Interviewer: The target is a dolichol-phosphate mannosyltransferase from a Candidatus Woesebacteria bacterium: MKNKILVLIPTYNEFENIGTLIREIERLRIPDLDILVVDDGSYDGTIDALKRLCLSYDNIFVLERGGKKGIGSAHLDGINWAYQKGYNRLITMDADLTHSPSYFKDLIKASEKYDLVVASRHLLKNSMIGWSLKRKVITFLNHLLVRLALGLKVDTSNSFRIYRLDRISKRLFEPISSNSYSFFFESLKILEMNGVIIGEVPVVMIERRKGSSKLRASDFFRHFLVMARLIFKTYFFRDSLLVR

The starting minibinder is: GAFEDIADFYDLLEDSADDDDDDDDDDDDDDDDDEKDDRKLLKEVKRLDRRVDKALSNPDHPGSEKLKLIGQMIKFMIKVFKEEFEEEMEEER

Structure prediction before any mutation:
């Protein structure tokens, strides 16, 4: 059986980056690799850029969703698409050039041993400039709480991953319900509970793109609610997360 | 996302908390109350970090103690959140 690989790239207004990213992936010349872009109703020229790329490359597919439904739901839709089309491996990544395709070989190699491999970050120091100390503390405590309450030691917030779809049953994704960035820690916990063997590859992300990433009150409440619900289910309704 | 830069925070925690002196238990009213409040905040965060590391490194750590620590962390996060976002919450009314 050939290793049929899909690269899943969720997009929303990534006109400046998507062409560069796709050309970097294609330059790797990995055999039997296709690209799925899941677009949430971009209006900045991203769709037109993707249409032009499809004229140049015959391994690019676009799933247009018509509106924002959250990053987690884009991942779930892309995962379902990958299973329906019979891919053996799924690489997921962001469109903003913070994830380098040069790590694809390392992810593919690690996926020989592990069912799911997360790219673990070694971040540069400039990402929290302008944040108050209390906002930095909240962010750090959230990571500690995830490690303590869910027992996950890998980078639980990173979207740069490879999944062995030939080893992970499609049904194991059924309990995963988060439509937001909480998908990334929810998916890892639920999949681990269902016997998925998770590993990591150390990666360097040189810079986050410009603009401050600011913690808003709504973001804090959303992540806190999802995490609290998952903790509660893990300890008191474990069967709701398990798949027979 | 808002939580993706944890490595930078570990560096901040190491740099800011290591010089804190434990003889600051007195209740004096210094003019640098904001700087003293920050040092107390980081000291508590570092204490919580060590407790989490200890709980995760010990396979025999009692589950009830783990749940208690989780509850204490959630309470502390809510307190810090209210103090940081008090002004923003009033503007949203």
């Amino acid at each position: 059986m050939k290793n049929k690989i899909l690269v899943l790239i969720p997009t929303y207004n990534e006109f400046e980056n998507i062409g560069t990213l796709i050309r970097e992936i294609e330059r790797l010349r990995i055999p039997d690799l296709d690209i799925l872009v899941v677009d949430d109703g971009s209006y900045d020229g991203t769709i037109d850029a993707l249409k032009r790329l499809c004229l140049s490359y015959d391994n690019i597919f676009v799933l247009e969703r018509g509106g924002k439904k959250g990053i987690g739901s884009a991942h779930l839709d892309g995962i379902n698409w990958a299973y329906q089309k019979g891919y053996n491996r799924l690489i997921t990544m962001d469109a903003d050039l913070t994830h380098s395709p040069s790590y694809f070989k390392d992810l593919i190699k690690a996926s020989e041993k592990y069912d799911l491999v997360v790219a673990s970050r070694h971040l540069l120091k400039n990402s929290m400039i302008g944040w108050s100390l209390k906002r930095k503390v909240i962010t750090f405590l959230n990571h500690l709480l995830v490690r303590l309450a869910l027992g996950l030691k890998v980078d639980t917030s990173n979207s740069f991953r490879i999944y062995r779809l030939d080893r992970i049953s499609k049904r194991l994704f059924e309990p995963i319900s988060s439509n937001s960035y909480s998908f990334f820690f929810e998916s890892l916990k639920i999949l681990e509970m269902n016997g998925v063997i998770i590993g990591e590859v150390p990666v360097v992300m040189i810079e986050r793109r410009k603009g401050s990433s600011k913690l808003r009150a709504s973001d804090f409440f959303r992540h806190f609610l999802v995490m609290a619900r998952l903790i509660f289910k893990t300890y008191f309704f474990r069967d709701s997360l398990l798949v027979r | 996302g808002a939580f993706e830069d944890i490595a930078d925070f570990y560096d901040l925690l190491e740099d800011s908390a290591d010089d804190d002196d434990d003889d600051d238990d007195d209740d004096d009213d210094d003019d640098d109350d904001d700087e003293k409040d920050d040092r107390k905040l980081l000291k508590e965060v570092k204490r919580l970090d060590r407790r989490v590391d200890k709980a995760l490194s010990n396979p025999d750590h009692p589950g009830s103690e783990k749940l208690k620590l989780i509850g204490q962390m959630i309470k502390f996060m809510i307190k810090v959140f209210k103090e940081e976002f008090e002004e923003e919450m009033e503007e949203e009314r």

Where do they meet?

Designer: Binder helices 2 and 3 cover a largely hydrophobic target helix, L133 to A149, with helix 3 also reaching target F220 and F224. The binder's opening loop and helix 1 lie near target R121 to M128. All structures and outcomes here are computational predictions, not measurements.

Interviewer: Is the interaction likely to be reinforced by E4D/L12F/F81A?

Designer: Yes, likely reinforced, and this becomes the incumbent. In the opening loop, D4 gives up glutamate's salt bridge to target R121, while F12 in helix 1 makes no lasting contact. In helix 3, F81 touched target I138, A217, F220 and F221; alanine keeps only F220. Less bulk might let the helix settle, but no substitution can be credited alone.

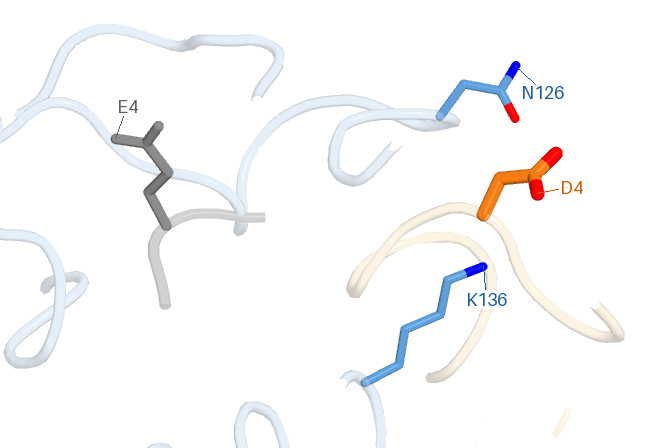
E4D near target N126 and K136, with the old side chain gray, the new one orange and target residues blue. Only one of the repeated predictions is pictured each time, with dashes for its possible hydrogen bonds; the text counts only contacts that most of the models share.

Interviewer: Does I6M/E14S/K46Q retain, exceed or fall short of the incumbent's binding?

Designer: It is predicted to fall far short, with no reliable placement on the target. E14 and K46 had no stable contacts, whereas loop residue I6 nestled against target M128, T139 and F140. Flexible methionine may replace that branched side chain poorly.

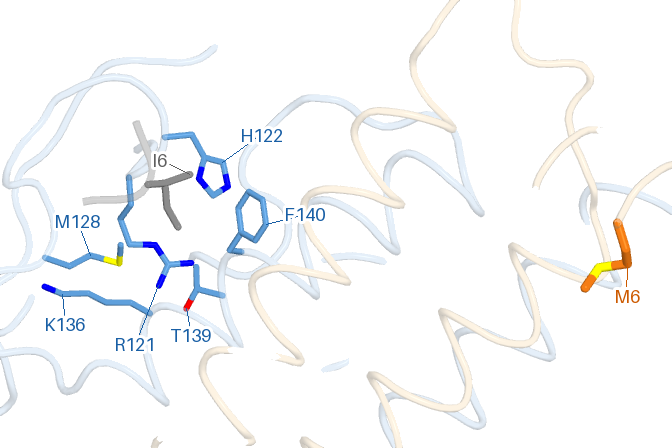
I6M laid onto the earlier pose, among target M128, K136, T139 and F140.

Interviewer: Does F3Y/M73T/M89I reduce affinity?

Designer: Yes, predicted affinity decreases, and the binder moves. In helix 3, M73 spanned target L144 and L145; shorter, polar threonine reaches only L145, probably covering that greasy surface less well. Positions 3 and 89 lose their contacts with target K136 and A217, respectively.

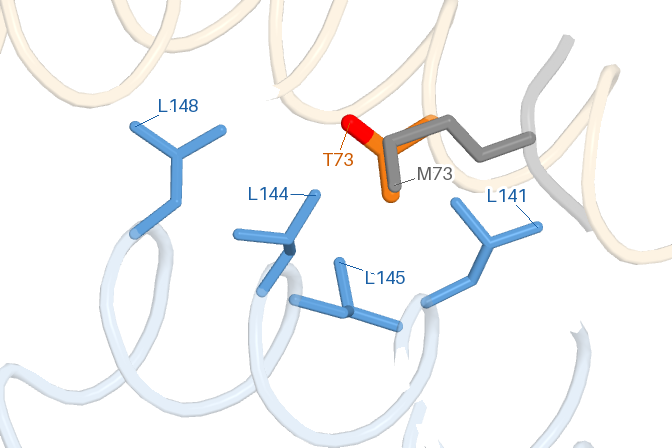
M73T beside target L141, L144, L145 and L148.

Interviewer: Is I6V/L42I/E84G likely to reinforce the interaction?

Designer: No, likely undermined. The binder repositions, V6 loses isoleucine's contacts, and I42 in helix 2 leaves target L133. E84 hydrogen-bonded to target S132 and lay against K134 and R135; glycine only grazes K134 and may also loosen helix 3.

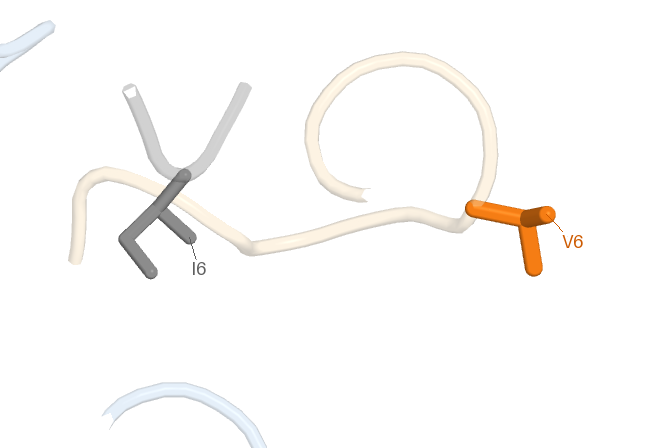
I6V, with no target residue close enough to draw.

Interviewer: How does D4G/L41V compare with the incumbent?

Designer: It is expected to retain about the same binding, so the incumbent stays. Position 4 touches the target only lightly either way. In helix 2, V41 keeps target V137 but loses L133 and K134, suggesting those two contacts are dispensable here.

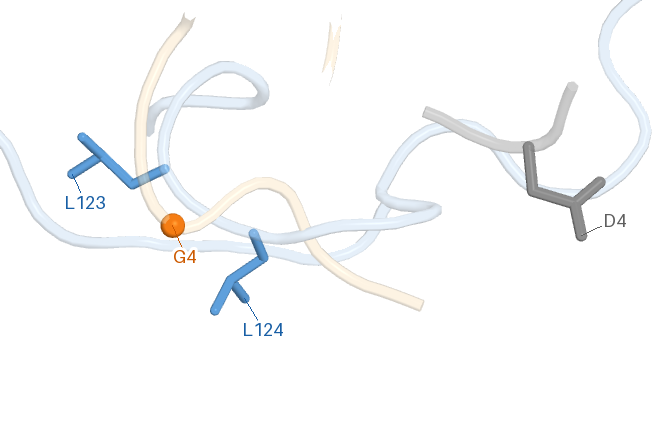
D4G near target L123 and L124.

Interviewer: Does D4R/I70T lower affinity?

Designer: Yes, modelled affinity drops. R4 brings positive charge close to target R121 and R209, inviting repulsion. In helix 3, I70 fitted against target L145, L148 and A149; threonine keeps L145 and finds I231, but its hydroxyl may suit this nonpolar patch poorly.

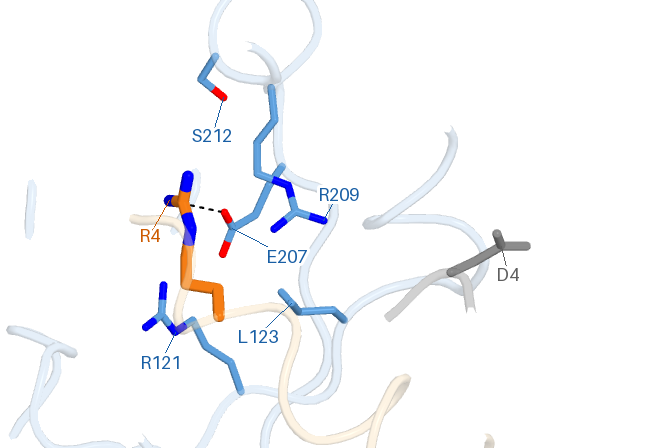
D4R near target R121, L123 and R209.

Interviewer: Would D4E/L56F/I74D strengthen the interaction?

Designer: No, it is likely much weakened. E4 only brushes target W131, and F56 in helix 2 keeps L148 but loses R147. I74 in helix 3 rested on target L145 and F224, whereas aspartate hardly reaches F224. A charge beside those hydrophobic residues is plausibly costly.

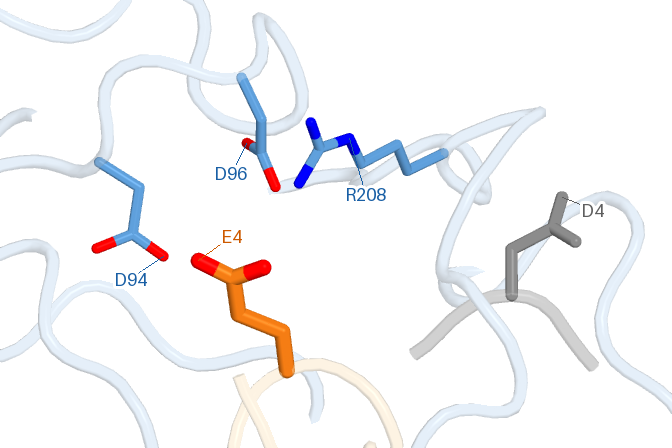
D4E near target D94, D96 and R208.

Interviewer: Does I6Q/V80P/E88L match the incumbent's binding?

Designer: It falls far short in the prediction, and the binder sits differently. Neither Q6 nor L88 holds a contact. V80 lay against target K134 and I138; proline meets F221 instead and, lacking a backbone amide hydrogen, may distort helix 3.

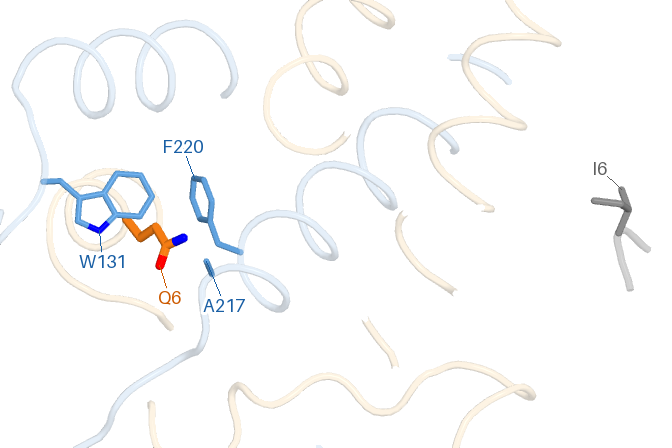
I6Q with target W131, A217 and F220.

Interviewer: Does F3S/N58D/M77Q cost affinity?

Designer: Yes, computed affinity decreases. S3 hydrogen-bonds to target S157, and loop position 58 stays clear of the target. In helix 3, M77 touched target L141, N142 and F224. Glutamine keeps L141 and F224, adds F220 and hydrogen-bonds to the I138 backbone, yet that may not repay burying an amide.

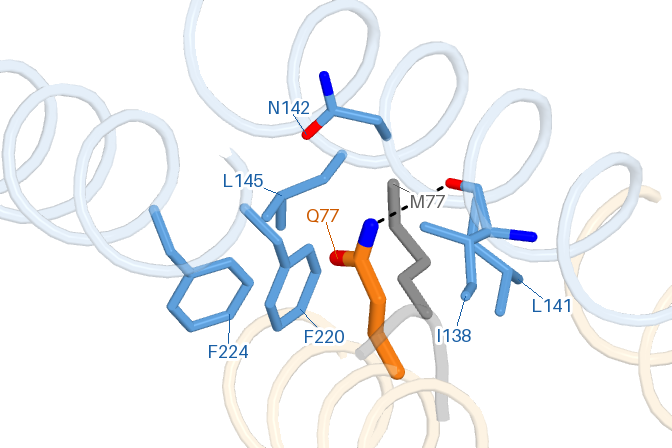
M77Q among target I138, L141, N142, F220 and F224.

Interviewer: Is E83R/E84N/E92R likely to reinforce the interaction?

Designer: No, likely undermined, with the binder displaced. R83 replaces a salt bridge to target K134 with like charges, N84 loses S132 and R135, and R92 forfeits a salt bridge to R216. This end of helix 3 faces basic residues, so removing acids probably spoils the charge match.

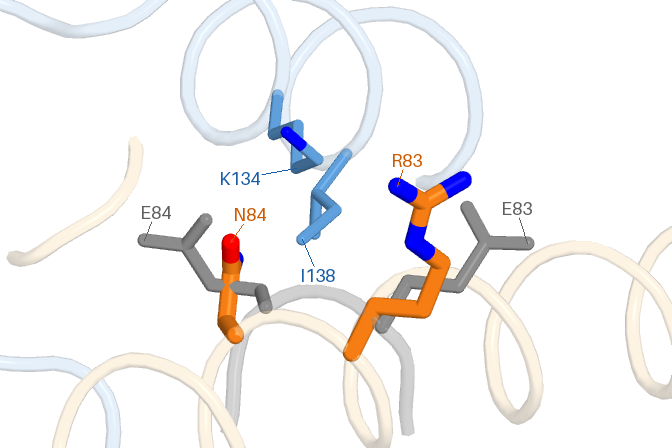
E84N and E83R near target K134 and I138.

Interviewer: Does F3Q/I74T/E88R retain, exceed or fall short of the incumbent's binding?

Designer: It is predicted to fall short, in an altered orientation. Q3 loses the backbone hydrogen bond to target K136, and short T74 keeps F224 but not L145. E88 skimmed target L215 and R216; arginine makes no lasting contact, perhaps repelled by R216.

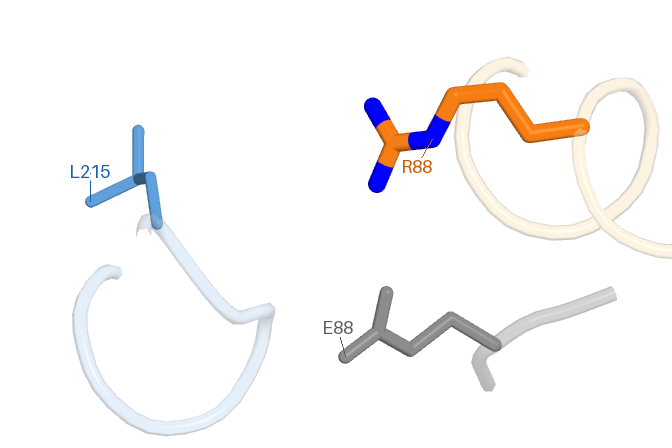
E88R near target L215.

Interviewer: Does D49Y/I74Q reduce affinity?

Designer: No, predicted affinity increases, making this the incumbent. Position 49 in helix 2 still meets target F140 and L144, now with an aromatic ring that should suit them better than a carboxylate. Q74 keeps both L145 and F224, unlike aspartate or threonine, perhaps through its longer reach. The two substitutions' contributions cannot be separated.

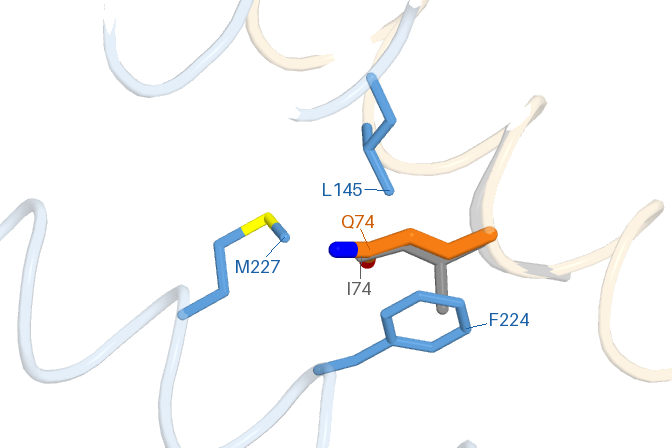
I74Q beside target L145, F224 and M227.

Interviewer: Is D5H/E84L likely to strengthen the interaction?

Designer: No, likely weakened. In the new incumbent, loop residue D5 forms a salt bridge with target R147; histidine instead lies along H122 to K125. L84 still touches target K134 and R135 but cannot hydrogen-bond to S132. Losing these acids may outweigh the added contacts.

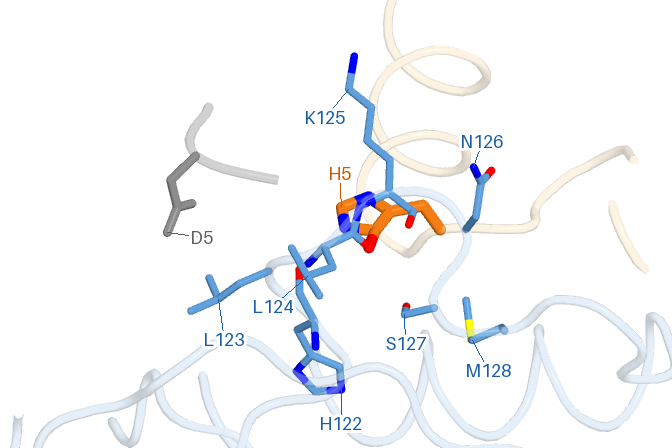
D5H alongside target H122 to M128.

Interviewer: How does L41V/L48A/Q74V compare?

Designer: Its predicted binding falls far short, and no dependable docking emerges. L41V was tolerated earlier, which points toward the other substitutions. Alanine shortens L48, which reached from helix 2 to target L141, and valine may be too short to span L145 and F224.

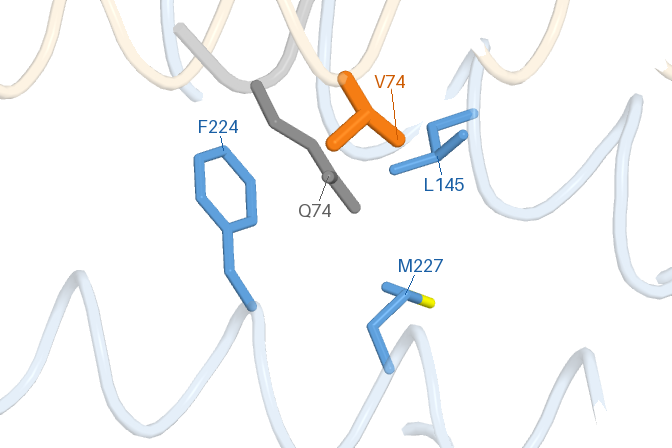
Q74V with target L145, F224 and M227.

Interviewer: Does F3Y/E88I lower affinity?

Designer: Yes, modelled affinity drops sharply. The incumbent's F3 lies against target L144 and R147; tyrosine moves to L133 and K136, and binder D11 loses its salt bridge to K125. I88 gives up only faint contacts. The loop rearrangement may matter, though these contacts don't clearly explain so large a loss.

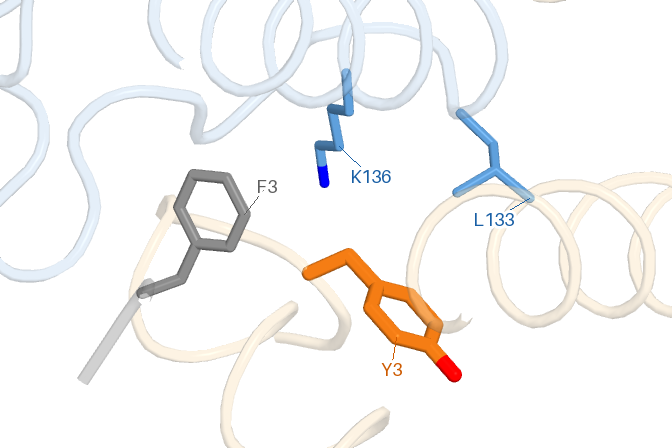
F3Y near target L133 and K136.

Interviewer: Is S16D/D21E likely to reinforce the interaction?

Designer: No, likely left much as is, and the incumbent stands. Both positions lie in the acidic loop after helix 1, without stable target contacts before or after.

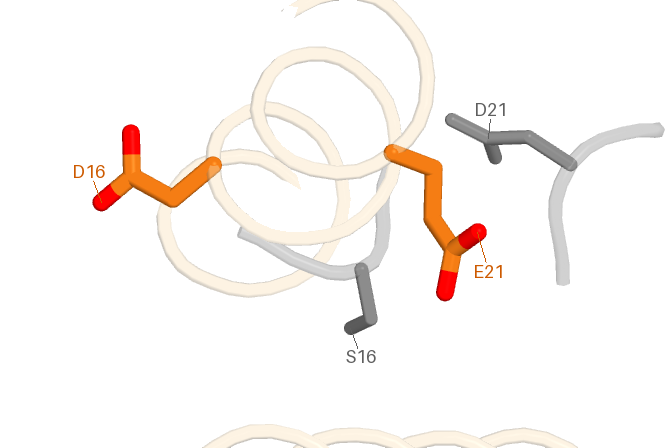
S16D and D21E, with no target residue close enough to draw.

Interviewer: Which design is best overall?

Designer: The one carrying E4D/L12F/F81A and D49Y/I74Q, predicted to bind far better than the start: GAFDDIADFYDFLEDSADDDDDDDDDDDDDDDDDEKDDRKLLKEVKRLYRRVDKALSNPDHPGSEKLKLIGQMQKFMIKVAKEEFEEEMEEER

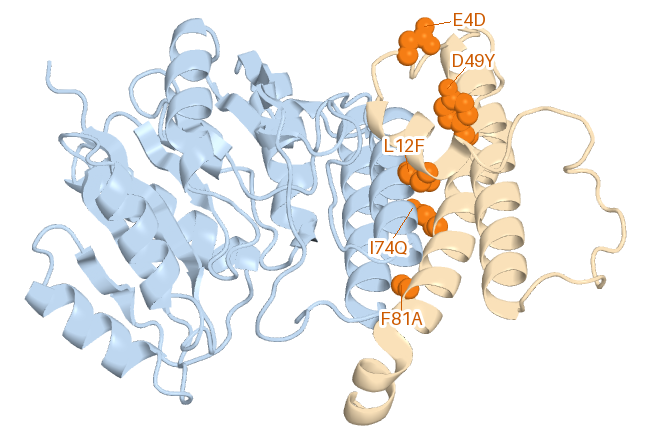
The final complex, target pale blue and binder pale orange, with side chains that differ from the start as orange spheres.

Interviewer: What does this target want from a binder?

Designer: The predictions favor hydrophobic cover for target V137 to A149, supplied by binder V45, L48, Y49, I70, M73, M77 and V80, with F3 and I6 joining from the opening loop. They favor a long, uncharged side chain at 74, spanning target L145 and F224, and accept alanine at 81. Around that core, they favor acids facing basic residues: binder E83 and E84 by target K134 and R135, D5 by R147, and E92 toward R216.

They disfavor shortened core side chains, aspartate at 74, proline or glycine in helix 3, and arginine facing the target's positive charges. Because the substitutions came in groups, each single-position preference remains an inference.